Client: The target is a DUF3368 domain-containing protein from Bacillota.

Target sequence: MTKIVSNSSPIIGLSMIGLLHLLWKMFHPYIPKAVYDEIVNNQSEHCYGKEELKIAVEKGNIKIYEVKDKSLVDKLYGTLHKGEIETVIAAKEMGLTYVLIDEKAARNFATSFFLKPIGILGLLQRAKELGYIEKLKPYLDTLRRNGFRISDKLYYLLLKRVNE

Starting minibinder sequence: NKKEKEKILREIAEIIAKSLGSEEKARIVRKYAKSLLKEPNGIRKGAIELFVDLKFNKNISEKEKEKYYKILRKLD

Modelled complex:
Amino acid sequence: MTKIVSNSSPIIGLSMIGLLHLLWKMFHPYIPKAVYDEIVNNQSEHCYGKEELKIAVEKGNIKIYEVKDKSLVDKLYGTLHKGEIETVIAAKEMGLTYVLIDEKAARNFATSFFLKPIGILGLLQRAKELGYIEKLKPYLDTLRRNGFRISDKLYYLLLKRVNE
Amino acid sequence: NKKEKEKILREIAEIIAKSLGSEEKARIVRKYAKSLLKEPNGIRKGAIELFVDLKFNKNISEKEKEKYYKILRKLD
Repeated sequence: MTKIVSNSSPIIGLSMIGLLHLLWKMFHPYIPKAVYDEIVNNQSEHCYGKEELKIAVEKGNIKIYEVKDKSLVDKLYGTLHKGEIETVIAAKEMGLTYVLIDEKAARNFATSFFLKPIGILGLLQRAKELGYIEKLKPYLDTLRRNGFRISDKLYYLLLKRVNE
Repeated sequence: NKKEKEKILREIAEIIAKSLGSEEKARIVRKYAKSLLKEPNGIRKGAIELFVDLKFNKNISEKEKEKYYKILRKLD
């Protein structure tokens, strides 16, 4: 199975829809320390994925990767959040191709270093195609209700691609 | 001066782009180097990005990389 490094938003989104386990069903998932700290130390009353991520890391289902070149992360900081920078640098240090990133500027940053960003919606489409989920629509509906921006065009395109 | 620093960045970006053996990757390096020069602090940002590209480049010798690291540090 392919190793990937994930940013915060896909972890939160998958936890919100009860599908965080897809990460270790489909991949060998890693997160940088900054992403773990961002999610686990969040003081928000409605922080999705806090307990699920803690348990997944404790059980070894998701691994924390400590970026080795911390000075490089500090030099890049200021254009993106630390978690986003660490996601990209961790993937480069590990020699990986794929990263799990939803935010547009962070996806462009990853692409500038020859990484291939995958979003939560692309992951769910692939999960349906591989038979890990029976229906895509209920998960898309839940994500939309909870603030994930999914245009009508993209929503119907994704459902058409998976014959729903 | 700013014009000379921009020329040096473009030259190093081209060396990196040619080393990659992939037109897609070469295009990415050239495009981002050009785009960054249009931004505030673009020379500094470009020097840092090319430093990252060199660090993970597998086709340029470490001796040659060290030469370019020294040049890029001066472009701050």

Consultant: All structures and binding outcomes here are computed predictions, with no experimental measurement behind them.

Client: Binder I28, in helix 2, rests against target S112 and F114. True or false: I28M weakens predicted binding.

Consultant: True, it becomes far weaker. No reliable bound arrangement emerges, so I can only infer that flexible methionine is a poor stand-in for compact, branched isoleucine.

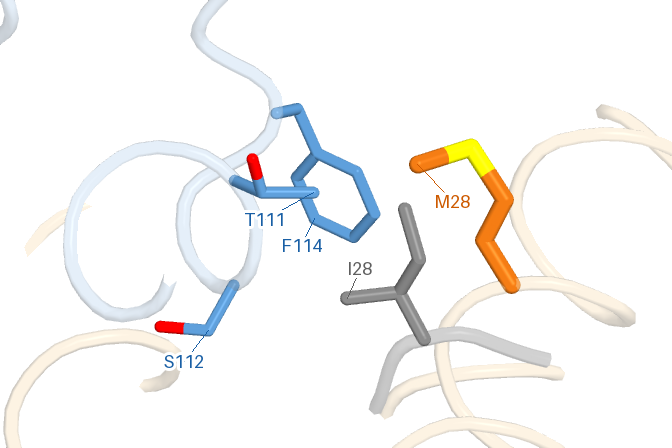
Binder I28M near target T111, S112 and F114, with the old side chain gray, the new one orange and target residues blue. Only one of the repeated predictions is pictured each time, with dashes for its possible hydrogen bonds; only those that persist from model to model count as bonds in the text.

Client: Binder K25, also in helix 2, lies against target F114. Does K25A leave binding intact?

Consultant: No, it severely impairs predicted binding, and the binder's placement becomes uncertain. Lysine's long hydrocarbon stem may cover part of the aromatic ring that alanine cannot reach.

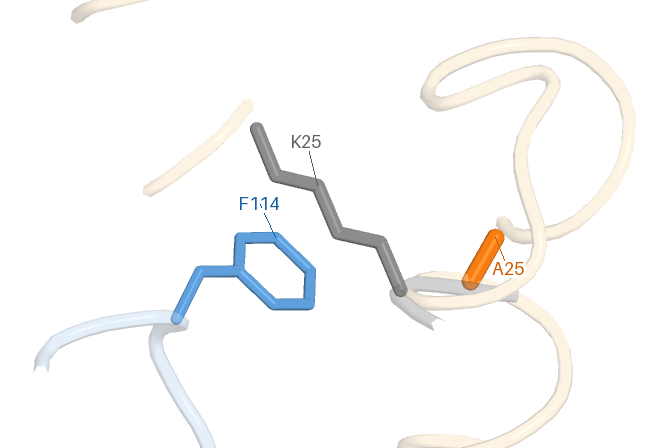
Binder K25A, overlaid on the parent's pose, with target F114.

Client: True or false: I28W, at the binder's contact with target S112 and F114, would cost some binding.

Consultant: True, the predicted loss is large. There is no trustworthy pose to inspect, but tryptophan may be too bulky for this space.

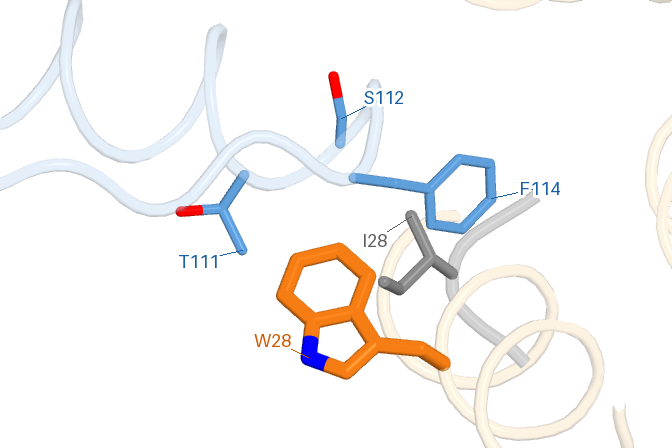
Binder I28W with target T111, S112 and F114.

Client: Is K25F, replacing the binder lysine on target F114, deleterious?

Consultant: Yes, predicted binding falls, though less than with alanine, and the docking is again uncertain. A ring perhaps replaces only part of what lysine provides.

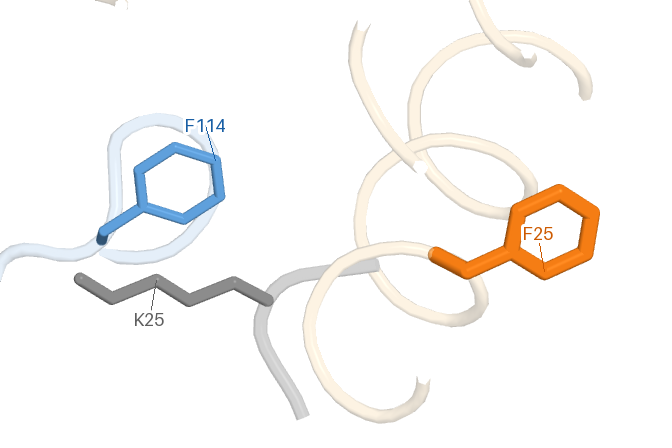
Binder K25F, overlaid on the parent's pose, with target F114.

Client: Binder D53, in helix 3, touches target F113. Can the D53K variant out-bind the parent sequence?

Consultant: Yes, by a wide predicted margin, and it becomes the parent sequence. The lysine contacts target S112 and F113 and hydrogen-bonds to that serine. Nearby, binder E49 shifts from target F113 to F109, while binder F51 and V52 pick up target K75 and L76, respectively. A long hydrogen-bond donor probably suits this aromatic edge better than a short acid does.

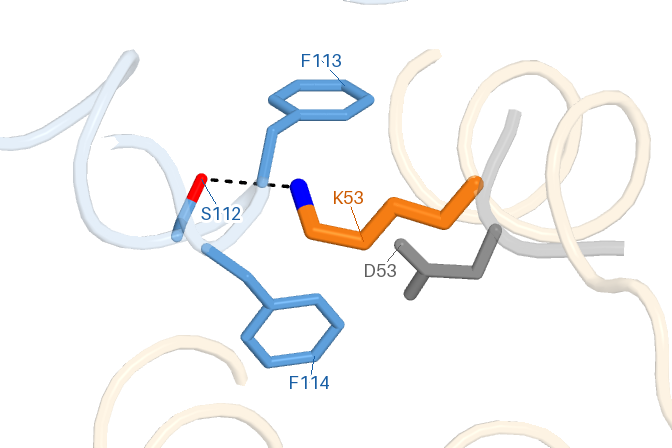
Binder D53K with target S112, F113 and F114.

Client: Binder V52, in helix 3, nestles among target L72, L76 and F113. True or false: V52L makes a weaker binder.

Consultant: True, it is predicted to be much weaker. The binder docks differently, and the leucine makes no consistent target contact. This hydrophobic spot seems to lack room for a longer side chain.

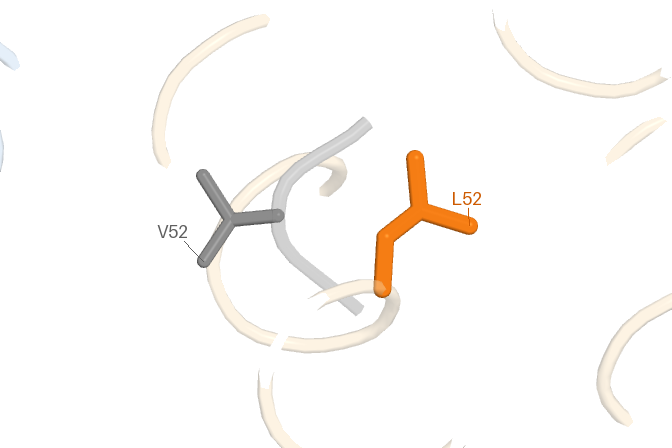
Binder V52L, with the parent overlaid on the variant's pose.

Client: Does V52A, trimming that same valine, leave binding intact?

Consultant: Yes, predicted binding is essentially untouched, and the parent sequence keeps valine. Alanine still meets target L72 and F113, though it loses L76. The position apparently tolerates shrinking better than growth.

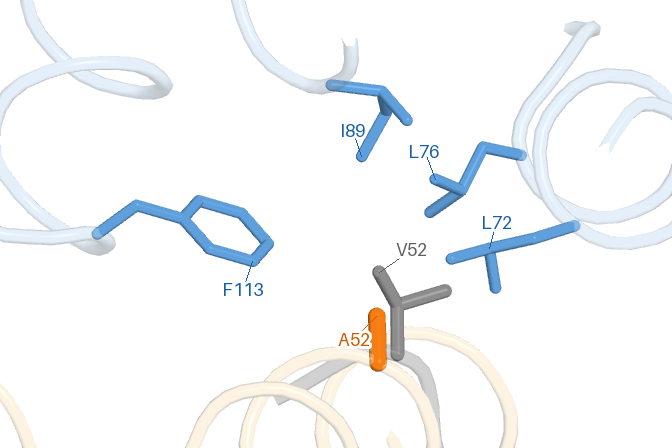
Binder V52A with target L72, L76, I89 and F113.

Client: True or false: I28K, replacing the binder isoleucine against target S112 and F114, would sacrifice binding.

Consultant: True, much of the predicted binding is lost. Lysine retains only target F114. Together with methionine and tryptophan, it suggests that isoleucine's shape matters as well as its nonpolar character.

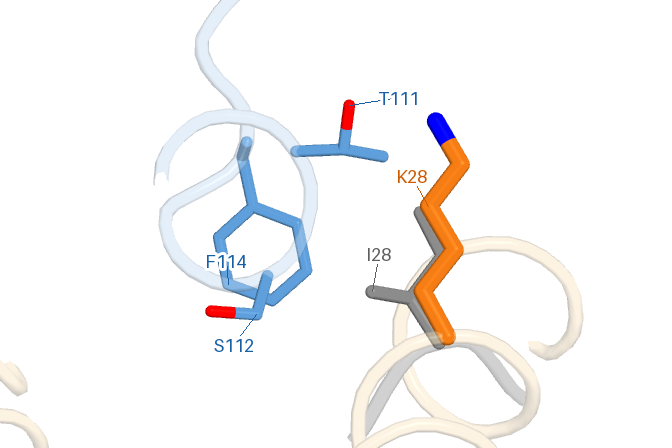
Binder I28K with target T111, S112 and F114.

Client: Is K25G, removing the binder side chain that lies on target F114, deleterious?

Consultant: Yes, strongly so in the prediction. Glycine only grazes the ring. As with alanine, lost coverage is a likely cause, and glycine may also loosen the helix.

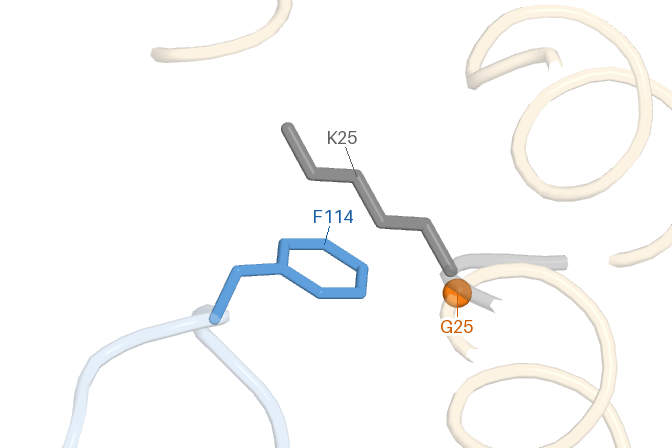
Binder K25G with target F114.

Client: Binder K55, in helix 3, leans on target L72. Can K55Q out-bind the parent sequence?

Consultant: No, its predicted binding falls short. Glutamine still touches target L72, while a salt bridge between binder D76 and target K75 disappears. V52A loses that bridge without harm, so the contacts do not readily explain the drop.

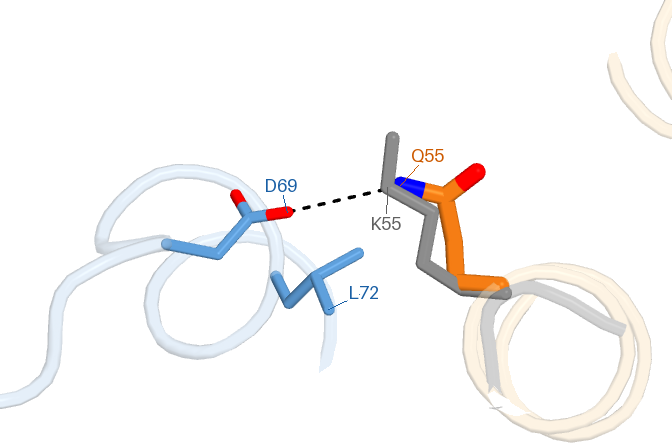
Binder K55Q with target D69 and L72.

Client: Binder I48, in helix 3, contacts target K75 and L76. True or false: I48A weakens binding.

Consultant: False, predicted binding strengthens, and the substitution joins D53K in the parent sequence. Alanine keeps target K75, and binder E49 now reaches target L76. Less bulk may let the helix settle more comfortably.

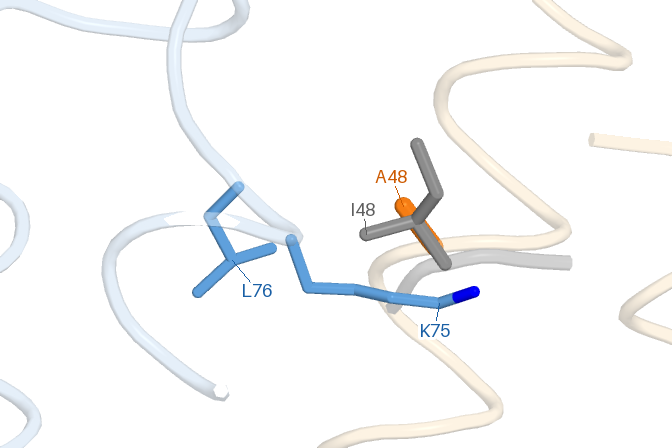
Binder I48A with target K75 and L76.

Client: Neighbouring binder E49 now touches target L76 and F109. Does E49W leave binding intact?

Consultant: Yes, and it improves predicted binding, so it enters the parent sequence. Tryptophan lies against target F109, S112 and F113 and hydrogen-bonds to the serine. Binder K53 switches its hydrogen bond to that serine's backbone, and binder R44 gains one to the backbone of target Y77. The indole ring plausibly suits two phenylalanines better than a charged carboxylate does, while still offering a donor.

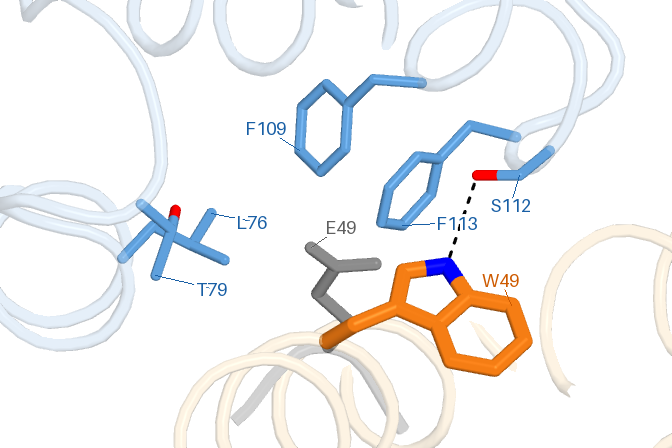
Binder E49W with target L76, T79, F109, S112 and F113.

Client: Binder K53 bonds to the backbone of target S112 and touches target F113. True or false: K53Q would cost some binding.

Consultant: False; predicted binding is retained, and lysine stays in the parent sequence. Glutamine makes both interactions, suggesting that reach and hydrogen bonding matter more than positive charge.

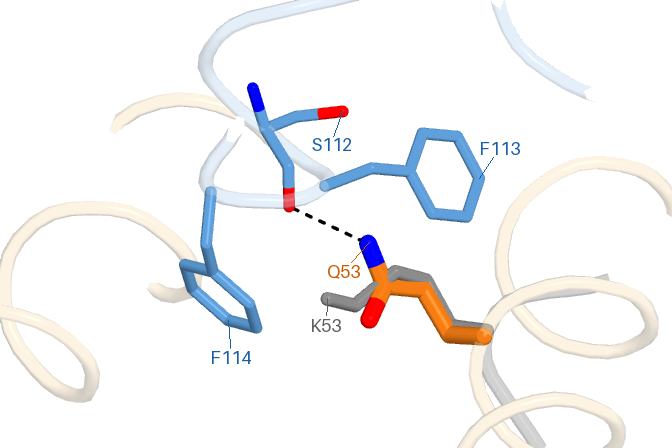
Binder K53Q with target S112, F113 and F114.

Client: Binder S22 sits in a loop with no lasting target contact. Is S22K deleterious?

Consultant: No, it is predicted to be neutral and is not carried forward. Lysine finds no steady partner either, probably because the position lies outside the interface.

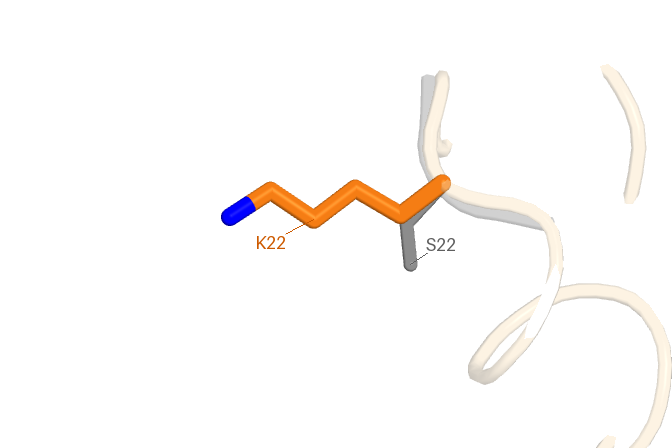
The binder substitution S22K.

Client: Binder R44, in helix 3, hydrogen-bonds to the backbone of target Y77. Can R44K out-bind the parent sequence?

Consultant: No, they tie in predicted binding, so arginine stays. Lysine has no stable contact with the target, which implies that this hydrogen bond adds little.

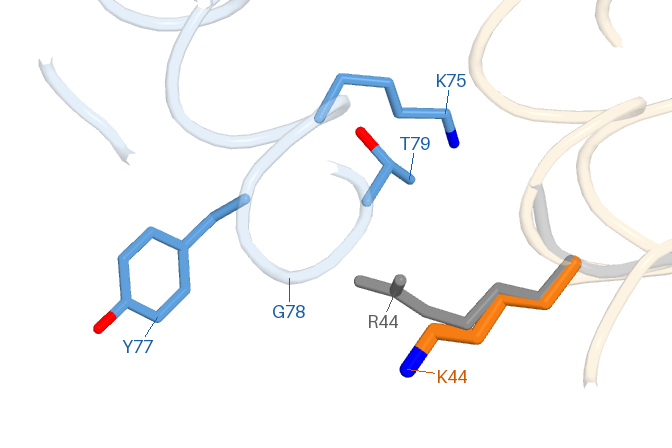
Binder R44K with target K75, Y77, G78 and T79.

Client: The binder's C-terminal D76 forms a salt bridge with target K75. True or false: D76E makes a weaker binder.

Consultant: False; its computed binding barely shifts, and aspartate stays. Glutamate keeps the bridge and also rests against that lysine, apparently without benefit from the extra length.

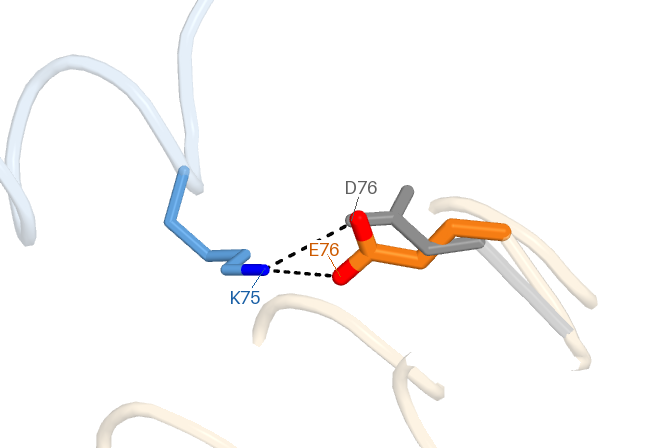
Binder D76E with target K75.

Client: In the current parent sequence, binder A48 touches target K75 and L76. Does A48G leave binding intact?

Consultant: Yes, modelled binding is about the same, and alanine is kept. Glycine only brushes those two residues, supporting the idea that leaving room here matters more than making contact.

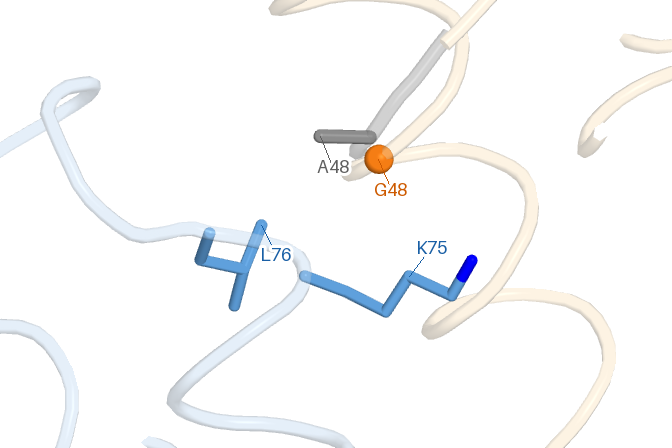
Binder A48G with target K75 and L76.

Client: True or false: D76N, neutralizing the binder acid paired with target K75, would cost binding.

Consultant: False; predicted binding holds, and the parent sequence is unchanged. Asparagine hardly reaches the lysine, so the salt bridge looks dispensable, as exposed charge pairs often are.

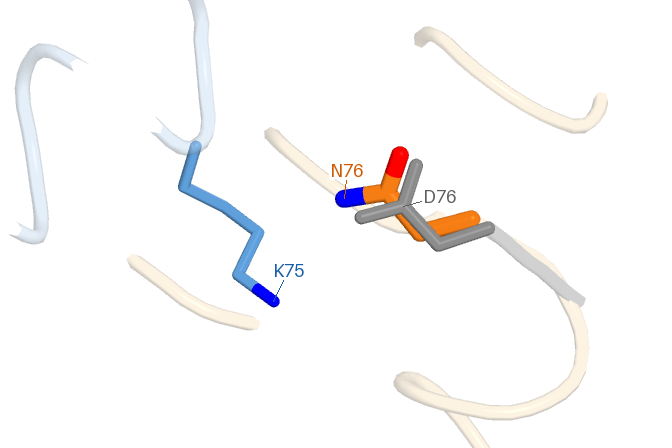
Binder D76N with target K75.

Client: Is K53W deleterious, given the binder lysine's contacts with target F113 and the backbone of target S112?

Consultant: Yes, it lowers predicted binding. Tryptophan keeps both interactions and adds target F114, while binder F56 loses target F113. That loss also accompanies the harmless K53Q, so the contacts leave the result unexplained. The rigid ring may simply be harder to accommodate.

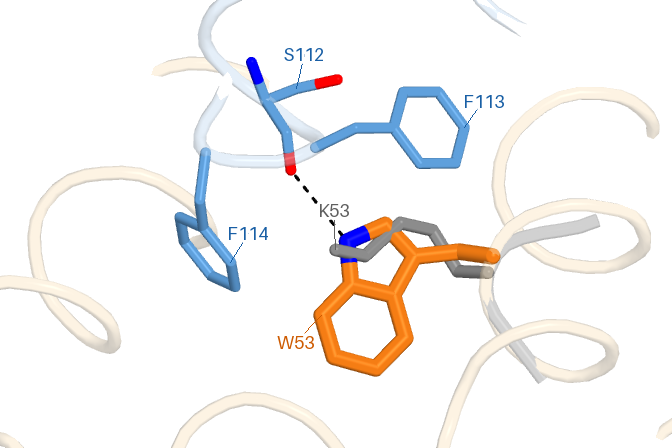
Binder K53W with target S112, F113 and F114.

Client: Which variant ranks best overall?

Consultant: The one combining I48A, E49W and D53K. It has a confidently modelled interface and is predicted to bind far better than the starting design.

Its sequence: NKKEKEKILREIAEIIAKSLGSEEKARIVRKYAKSLLKEPNGIRKGAAWLFVKLKFNKNISEKEKEKYYKILRKLD

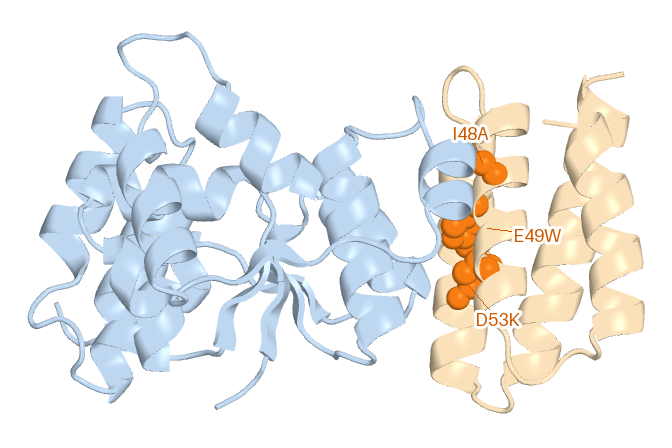
The whole complex, with the target pale blue, the binder pale orange and the binder side chains from I48A, E49W and D53K as orange spheres.

Client: What does this target want from a binder?

Consultant: The predictions favor well-fitted coverage of target F109, F113 and F114 and nearby L72 and L76, plus hydrogen bonds to target S112. Binder L20, K25, I28 and V29 surround target F114. Keep the long lysine at binder position 25 and the branched isoleucine at 28, since every replacement tried lowers predicted binding.

On binder helix 3, they favor a small residue at 48, tryptophan at 49, valine or alanine at 52, a flexible donor such as lysine or glutamine at 53, and lysine over glutamine at 55. Binder F56 also covers target L72, I89, K92 and F113, though no variant tests it. Binder positions 22, 44 and 76 tolerate the substitutions tried. The choices to avoid on helix 3 are isoleucine's bulk at 48, leucine at 52, acids at 49 and 53, and tryptophan at 53.